Engineer: A lone tryptophan sits in a helix at the binding site of our target, a LysM domain-containing protein from Secundilactobacillus kimchicus.

The target sequence is: MKMSKQTLLKQTGTAFLNEVEVPVAAYKVADGDSLYGLWIKFRSQTTVGAIMTVNKLTTSELQPGKSLKIPLVL

The starting minibinder, 85 residues long, is: SLEDEEDYDEDDLKKILKALEKIGEIPTAKGFVEFIRELKKEKGIKSIATVRLIFRGIFGPYNKNISKKEYKEKLKEIEEIVENN

This is the structural model for those sequences.
Amino acid sequence: MKMSKQTLLKQTGTAFLNEVEVPVAAYKVADGDSLYGLWIKFRSQTTVGAIMTVNKLTTSELQPGKSLKIPLVL
Amino acid sequence: SLEDEEDYDEDDLKKILKALEKIGEIPTAKGFVEFIRELKKEKGIKSIATVRLIFRGIFGPYNKNISKKEYKEKLKEIEEIVENN
Repeated sequence: MKMSKQTLLKQTGTAFLNEVEVPVAAYKVADGDSLYGLWIKFRSQTTVGAIMTVNKLTTSELQPGKSLKIPLVL
Repeated sequence: SLEDEEDYDEDDLKKILKALEKIGEIPTAKGFVEFIRELKKEKGIKSIATVRLIFRGIFGPYNKNISKKEYKEKLKEIEEIVENN
């Protein structure tokens, strides 16, 4: 039986999410990444709302080459 | 054993996410309801589970910009949109 693959991130640090300290993984944004695409890729570990809040995002725009904190909250 | 993504529809997922990426802005919950309404008419969204998955992913825990009351209200609205054909 072939298993569906889901990428799992490993904790690299912590950050504050709504004044609560949570584990995060640092993720380097690649060309072609989108906020929703990254959420789906790591959906067992995070939500769009958590990513936006930890990184103080107001739009879905991501900057390739920049580090994005992925809160590991699920 | 439980699986968190039972009954979601991959075609609906792709349609919704692709359309969201084209918009660029993060919708409000009210805006998302209207977005699903229009997308259902244009592309034929059929999976309540998929729409619920995406709604929870955007507006679920840790989103400061939605009250619990608004969350429940808008989730019910989009479920009704998808359910009613």

Analyst: All structures and binding effects here are predictions from modelled interfaces, not measurements. Each step is compared with the parent sequence, meaning the best design so far.

Engineer: Does binding survive intact when binder glycine 57 is mutated to tyrosine?

Analyst: No, it is predicted to weaken sharply. Gly57, in helix 3, hydrogen-bonds backbone to backbone with target Val48. With tyrosine, the binder cannot be placed reliably, perhaps because so close an approach leaves no room for a ring. Glycine stays.

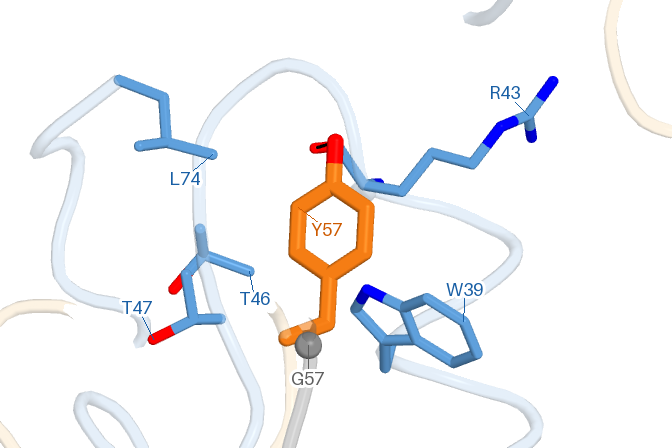
Glycine 57 to tyrosine, with the old residue gray, the new one orange, and target residues including Trp39, Arg43 and Thr47 blue. Only one of the repeated predictions is pictured each time, with dashes for its possible hydrogen bonds; the text follows the consensus of the predictions, so the two can differ.

Engineer: True or false: with glycine 24 to lysine, the binder no longer binds as well as the parent sequence.

Analyst: False; it is predicted to bind better. This loop position keeps its backbone hydrogen bonding with target Ser60, while lysine adds packing and a salt bridge with target Glu61. Binder Ile23 also gains a backbone hydrogen bond to that serine. Pairing opposite charges plausibly helps, and Lys24 is carried forward.

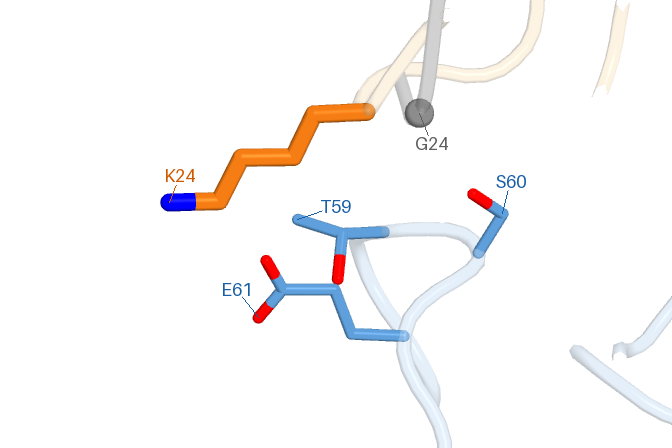
Glycine 24 to lysine, with target Thr59, Ser60 and Glu61.

Engineer: Is binding worse or better with glutamate 5 to glutamine?

Analyst: Neither; predicted binding is about the same. Neither residue makes a lasting target contact from this loop, which may explain why removing the charge matters little. Glu5 stays.

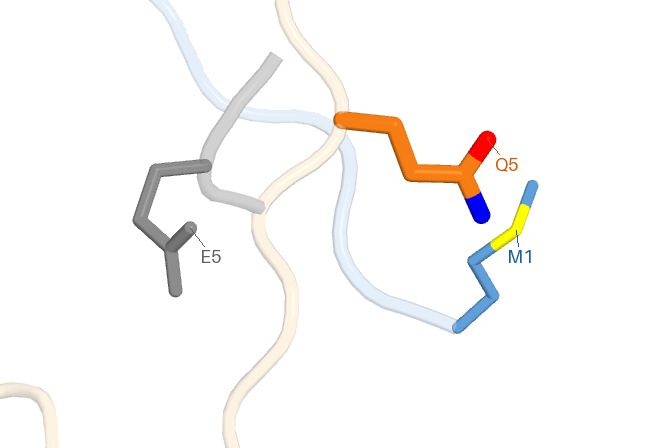
Glutamate 5 to glutamine, with target Met1 and the old binder overlaid on the new pose.

Engineer: Does leucine 13 to phenylalanine leave binding unchanged?

Analyst: No, computed binding drops steeply. Leu13, in helix 1, rests against target Ile40. Phenylalanine keeps that contact and reaches target Met3, and binder Glu10 meets target Met1, but binder Glu21 loses its packing against target Ser34. The larger ring may disturb how the helix sits, so leucine remains.

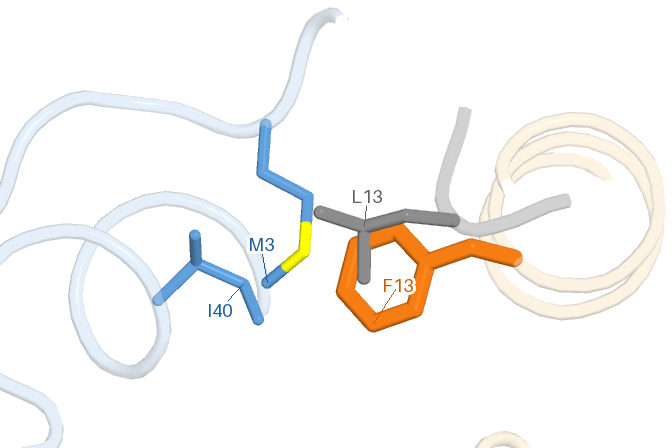
Leucine 13 to phenylalanine, with target Met3 and Ile40.

Engineer: Is the tyrosine 8 to phenylalanine variant a weaker or stronger partner?

Analyst: Apparently neither, as modelled. Tyr8, in a loop, lies against target Met3 and Arg43, while phenylalanine retains only the methionine contact. The hydroxyl seems dispensable, but the mutation is not adopted.

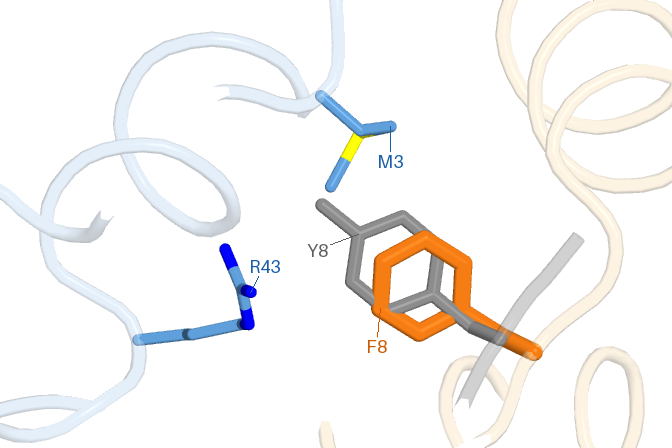
Tyrosine 8 to phenylalanine, with target Met3 and Arg43.

Engineer: Does binding survive proline 27 to glycine intact?

Analyst: No, it is expected to weaken greatly. Pro27 only grazes target Tyr36. Glycine has no stable contact, and binder Ile23 loses its backbone hydrogen bond to target Ser60. Proline may hold this loop in shape, and it is retained.

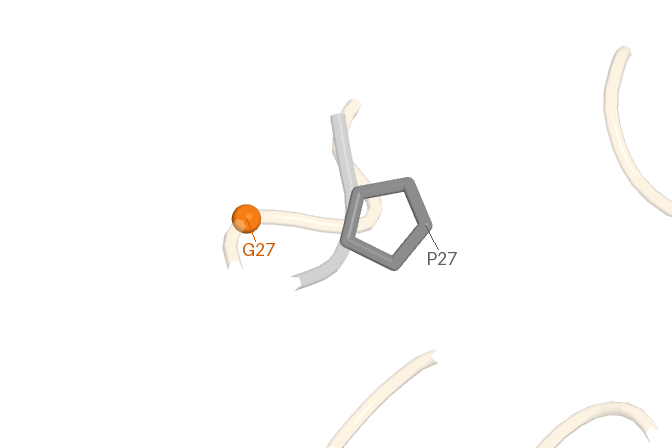
Proline 27 to glycine, with the old binder overlaid on the new pose and no target residue near enough to draw.

Engineer: True or false: isoleucine 26 to glutamine binds less well than the parent sequence.

Analyst: True, according to the prediction. From its loop, Ile26 nestles against target Tyr36, Met52 and Ser60, whereas glutamine keeps only Met52. A polar amide probably suits this largely nonpolar patch less well, so isoleucine stays.

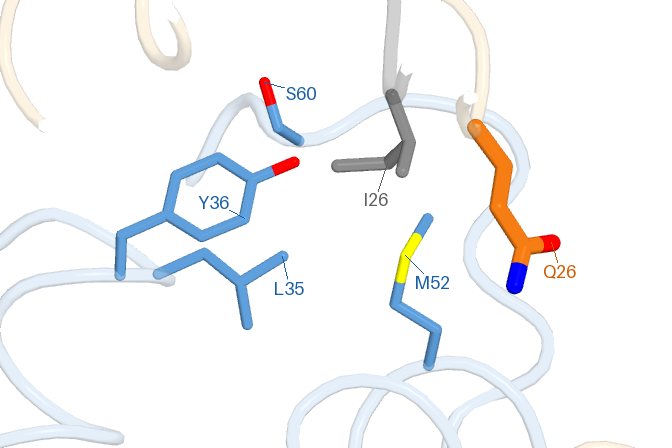
Isoleucine 26 to glutamine, with target Leu35, Tyr36, Met52 and Ser60.

Engineer: Is binding worse or better with proline 27 to tyrosine?

Analyst: Far worse, as computed. Proline's faint contact with target Tyr36 gives way to nothing steady, and binder Ile26 loses its packing there too. Both a tiny and a bulky replacement fare badly, suggesting that proline's backbone constraint is what matters. Pro27 remains.

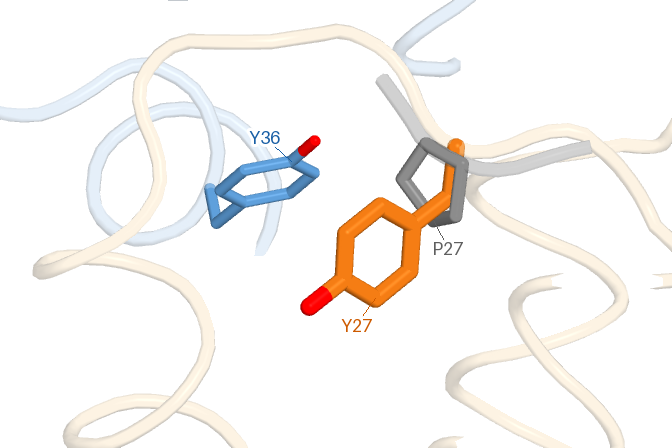
Proline 27 to tyrosine, with target Tyr36.

Engineer: Does isoleucine 23 to histidine leave binding unchanged?

Analyst: No, predicted binding goes up. Either residue makes a backbone hydrogen bond from this loop to target Ser60, so the contacts do not explain the gain. His23 joins Lys24 in the parent sequence.

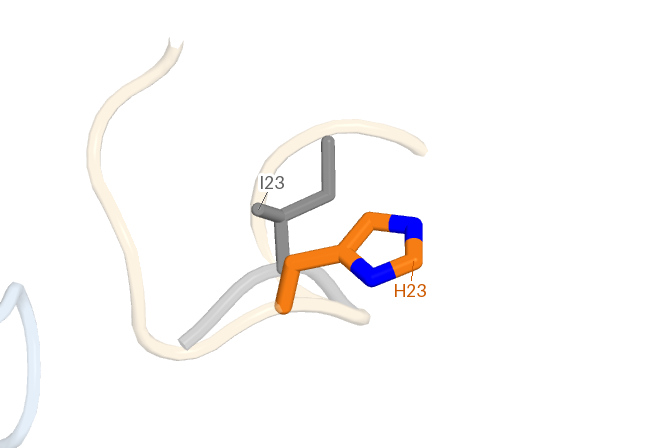
Isoleucine 23 to histidine, with no target residue near enough to draw.

Engineer: Is the leucine 53 to serine variant a weaker or stronger partner?

Analyst: Much weaker, it appears from the model. Leu53, in helix 3, presses against target Trp39 and Arg43. Serine merely brushes the tryptophan, and binder Pro61 loses its packing against target Thr47. A small polar group probably cannot cover the broad indole ring, so leucine is kept.

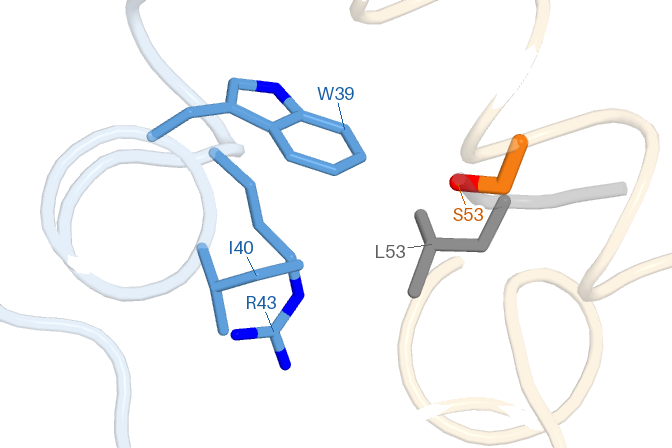
Leucine 53 to serine, with target Trp39, Ile40 and Arg43.

Engineer: Does binding survive the next step, tyrosine 62 to methionine, intact?

Analyst: No, it is predicted to weaken. The loop residue Tyr62 spans target Leu17, Ala50 and Val73, but methionine misses the alanine. Binder Pro61 also loses its packing and backbone hydrogen bond with target Thr47, although binder Lys24 picks up target Thr59. A flat ring may fill this patch better than a flexible chain. Tyrosine stays.

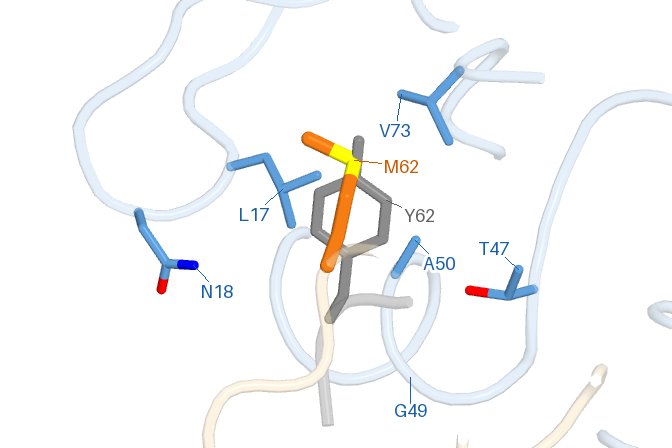
Tyrosine 62 to methionine, with target Leu17, Thr47, Ala50 and Val73.

Engineer: True or false: with glutamate 21 to proline, binding falls short of the parent sequence.

Analyst: True, modelled binding is weaker. Glu21, in helix 1, touches and hydrogen-bonds to target Ser34. Proline trades this for a backbone hydrogen bond to target Ser60, which binder Lys22 also gains. Binder His23 reaches target Glu61, while binder Leu53 loses target Arg43. Proline may distort the helix as well as removing a useful polar contact, so Glu21 remains.

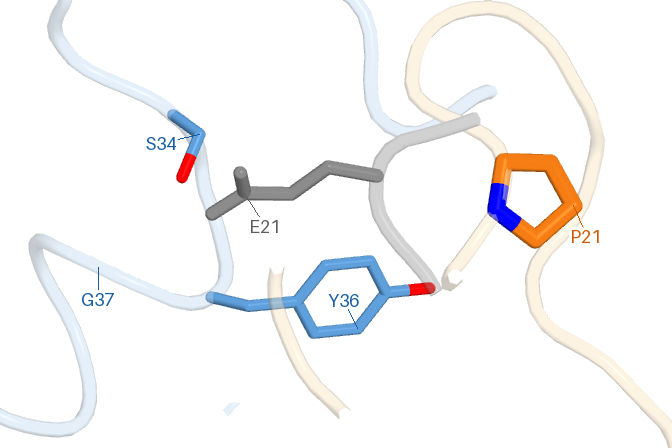
Glutamate 21 to proline, with target Ser34, Tyr36 and Gly37.

Engineer: Is binding worse or better with lysine 24 to arginine?

Analyst: Neither; the prediction is essentially unchanged. Arginine preserves the backbone bonding with target Ser60 and the salt bridge with target Glu61, though not the packing against that glutamate. Either positive side chain seems to serve, and lysine stays.

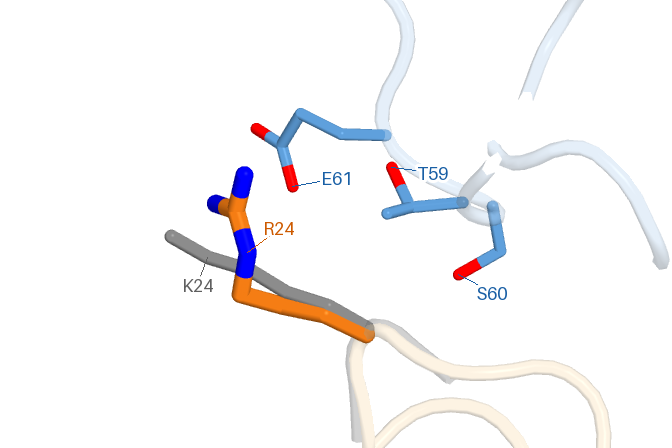
Lysine 24 to arginine, with target Thr59, Ser60 and Glu61.

Engineer: Does isoleucine 58 to threonine leave binding unchanged?

Analyst: No, computed binding goes down. Ile58, in helix 3, leans on target Tyr36, and threonine keeps that contact while adding a hydrogen bond. However, binder Leu53 and Pro61 lose their packing against target Arg43 and Thr47, respectively. The new bond apparently does not repay the loss of nonpolar bulk, so isoleucine is retained.

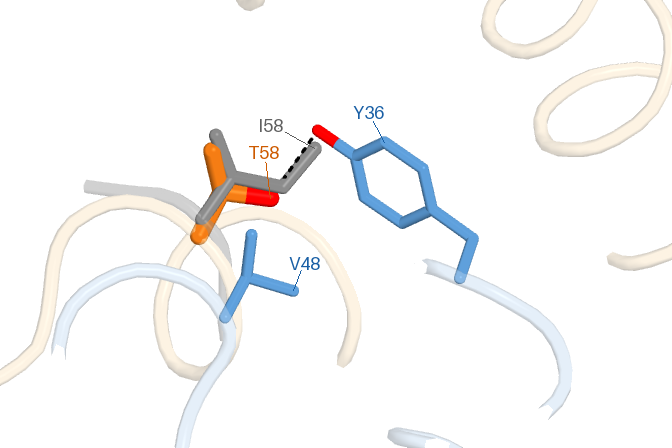
Isoleucine 58 to threonine, with target Tyr36 and Val48.

Engineer: Is the glycine 57 to serine variant a weaker or stronger partner?

Analyst: Stronger, the prediction suggests. Serine keeps glycine's backbone bond with target Val48 and adds one with target Gly49. It also packs against target Trp39 and Val48, hydrogen-bonding to the tryptophan and the valine's backbone. It seems small enough to fit where tyrosine does not.

The pose shifts too, so the gain may not be purely local. Binder Ile26 exchanges target Tyr36 for Leu35 and Thr59, and binder Tyr62 gains a backbone hydrogen bond to target Asn18. Binder Leu53 loses target Arg43, and binder Pro61 loses its backbone bond to target Thr47. Ser57 is carried forward.

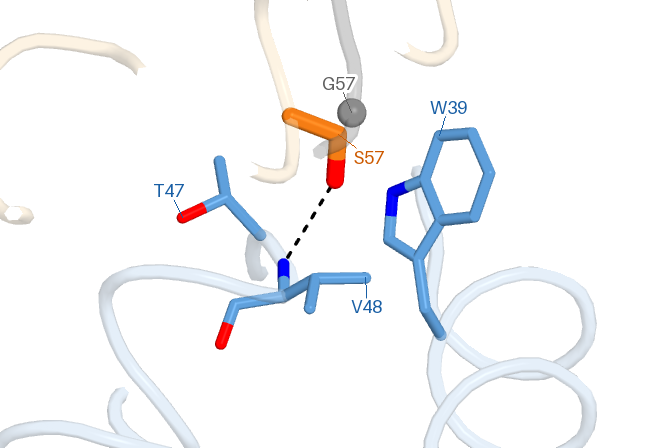
Glycine 57 to serine, with target Trp39, Thr47 and Val48.

Engineer: Does binding survive isoleucine 26 to tyrosine intact?

Analyst: No, it weakens in the model. Ile26 now fits among target Leu35, Met52, Thr58, Thr59 and Ser60. Tyrosine keeps only Met52, although binder Glu21 gains packing against target Tyr36. Together with the glutamine result, this suggests a preference for a compact nonpolar group. Ile26 stays.

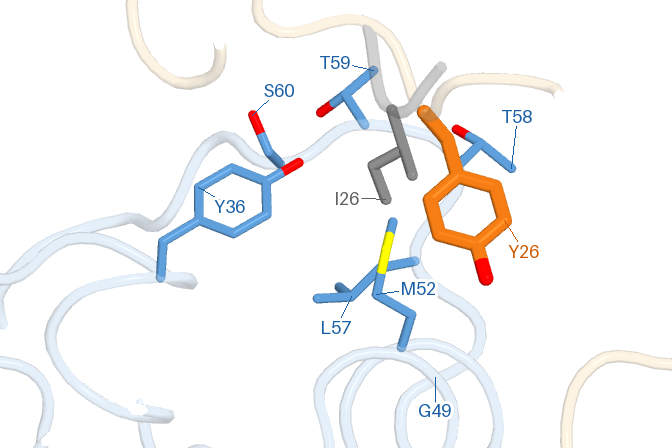
Isoleucine 26 to tyrosine, with target Tyr36, Met52, Thr58, Thr59 and Ser60.

Engineer: True or false: with glutamate 25 to lysine, the binder no longer binds as well.

Analyst: False; it is expected to bind about as well. Both residues only skim target Thr58 from the loop, so the charge probably matters little here. The mutation is left out.

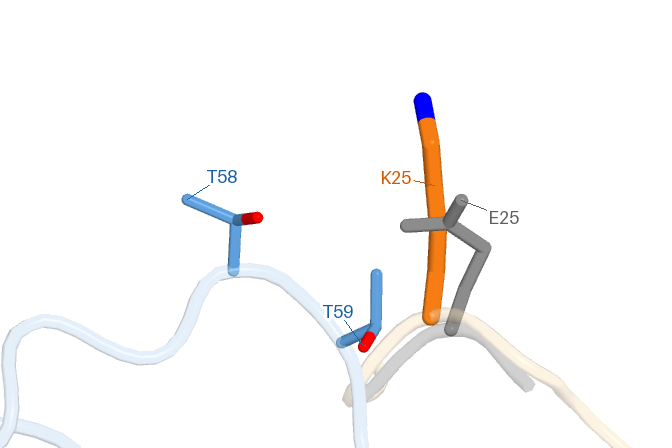
Glutamate 25 to lysine, with target Thr58 and Thr59.

Engineer: Which design comes out best overall?

Analyst: The one combining isoleucine 23 to histidine, glycine 24 to lysine and glycine 57 to serine. It is predicted to bind far better than the starting design, with a confidently modelled interface.

Its sequence is: SLEDEEDYDEDDLKKILKALEKHKEIPTAKGFVEFIRELKKEKGIKSIATVRLIFRSIFGPYNKNISKKEYKEKLKEIEEIVENN

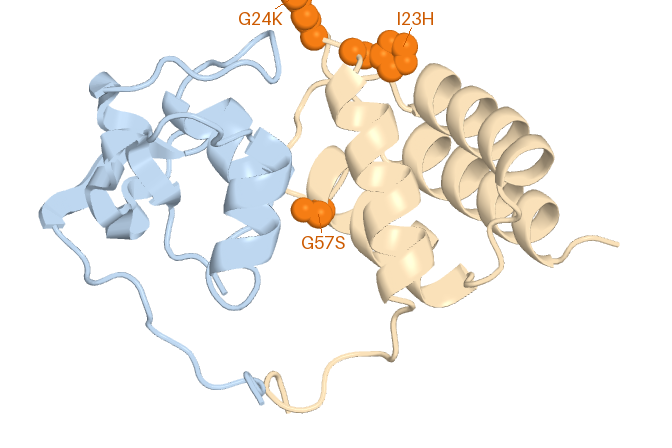
The whole final complex, with the target pale blue, the binder pale orange and the side chains that differ from the start as orange spheres.

Engineer: What does this target want from a binder?

Analyst: The predictions favor nonpolar cover for the target helix bearing Tyr36, Trp39 and Ile40. Binder Leu13, Leu17 and Leu20 supply it from helix 1, and Leu53, Ile54 and Ile58 from helix 3, though the case for positions 17, 20 and 54 rests on contacts alone. In the binder's loops, they favor isoleucine at 26 against target Met52, tyrosine at 62 across target Leu17, Ala50 and Val73, and proline at 27, probably for shape.

For polar contacts, they favor a small serine at binder position 57 beside target Trp39 and Val48, a positive side chain at 24 facing target Glu61, and glutamate at 21 facing target Ser34. Histidine at 23 helps for reasons that remain unclear. The mutations tried at binder positions 5, 8 and 25 change little, although Glu5 forms a salt bridge with target Arg43 in the final model.

The predictions argue against aromatic bulk at binder positions 13, 26 and 57, polar replacements at 26, 53 and 58, methionine at 62, proline at 21, and giving up Pro27.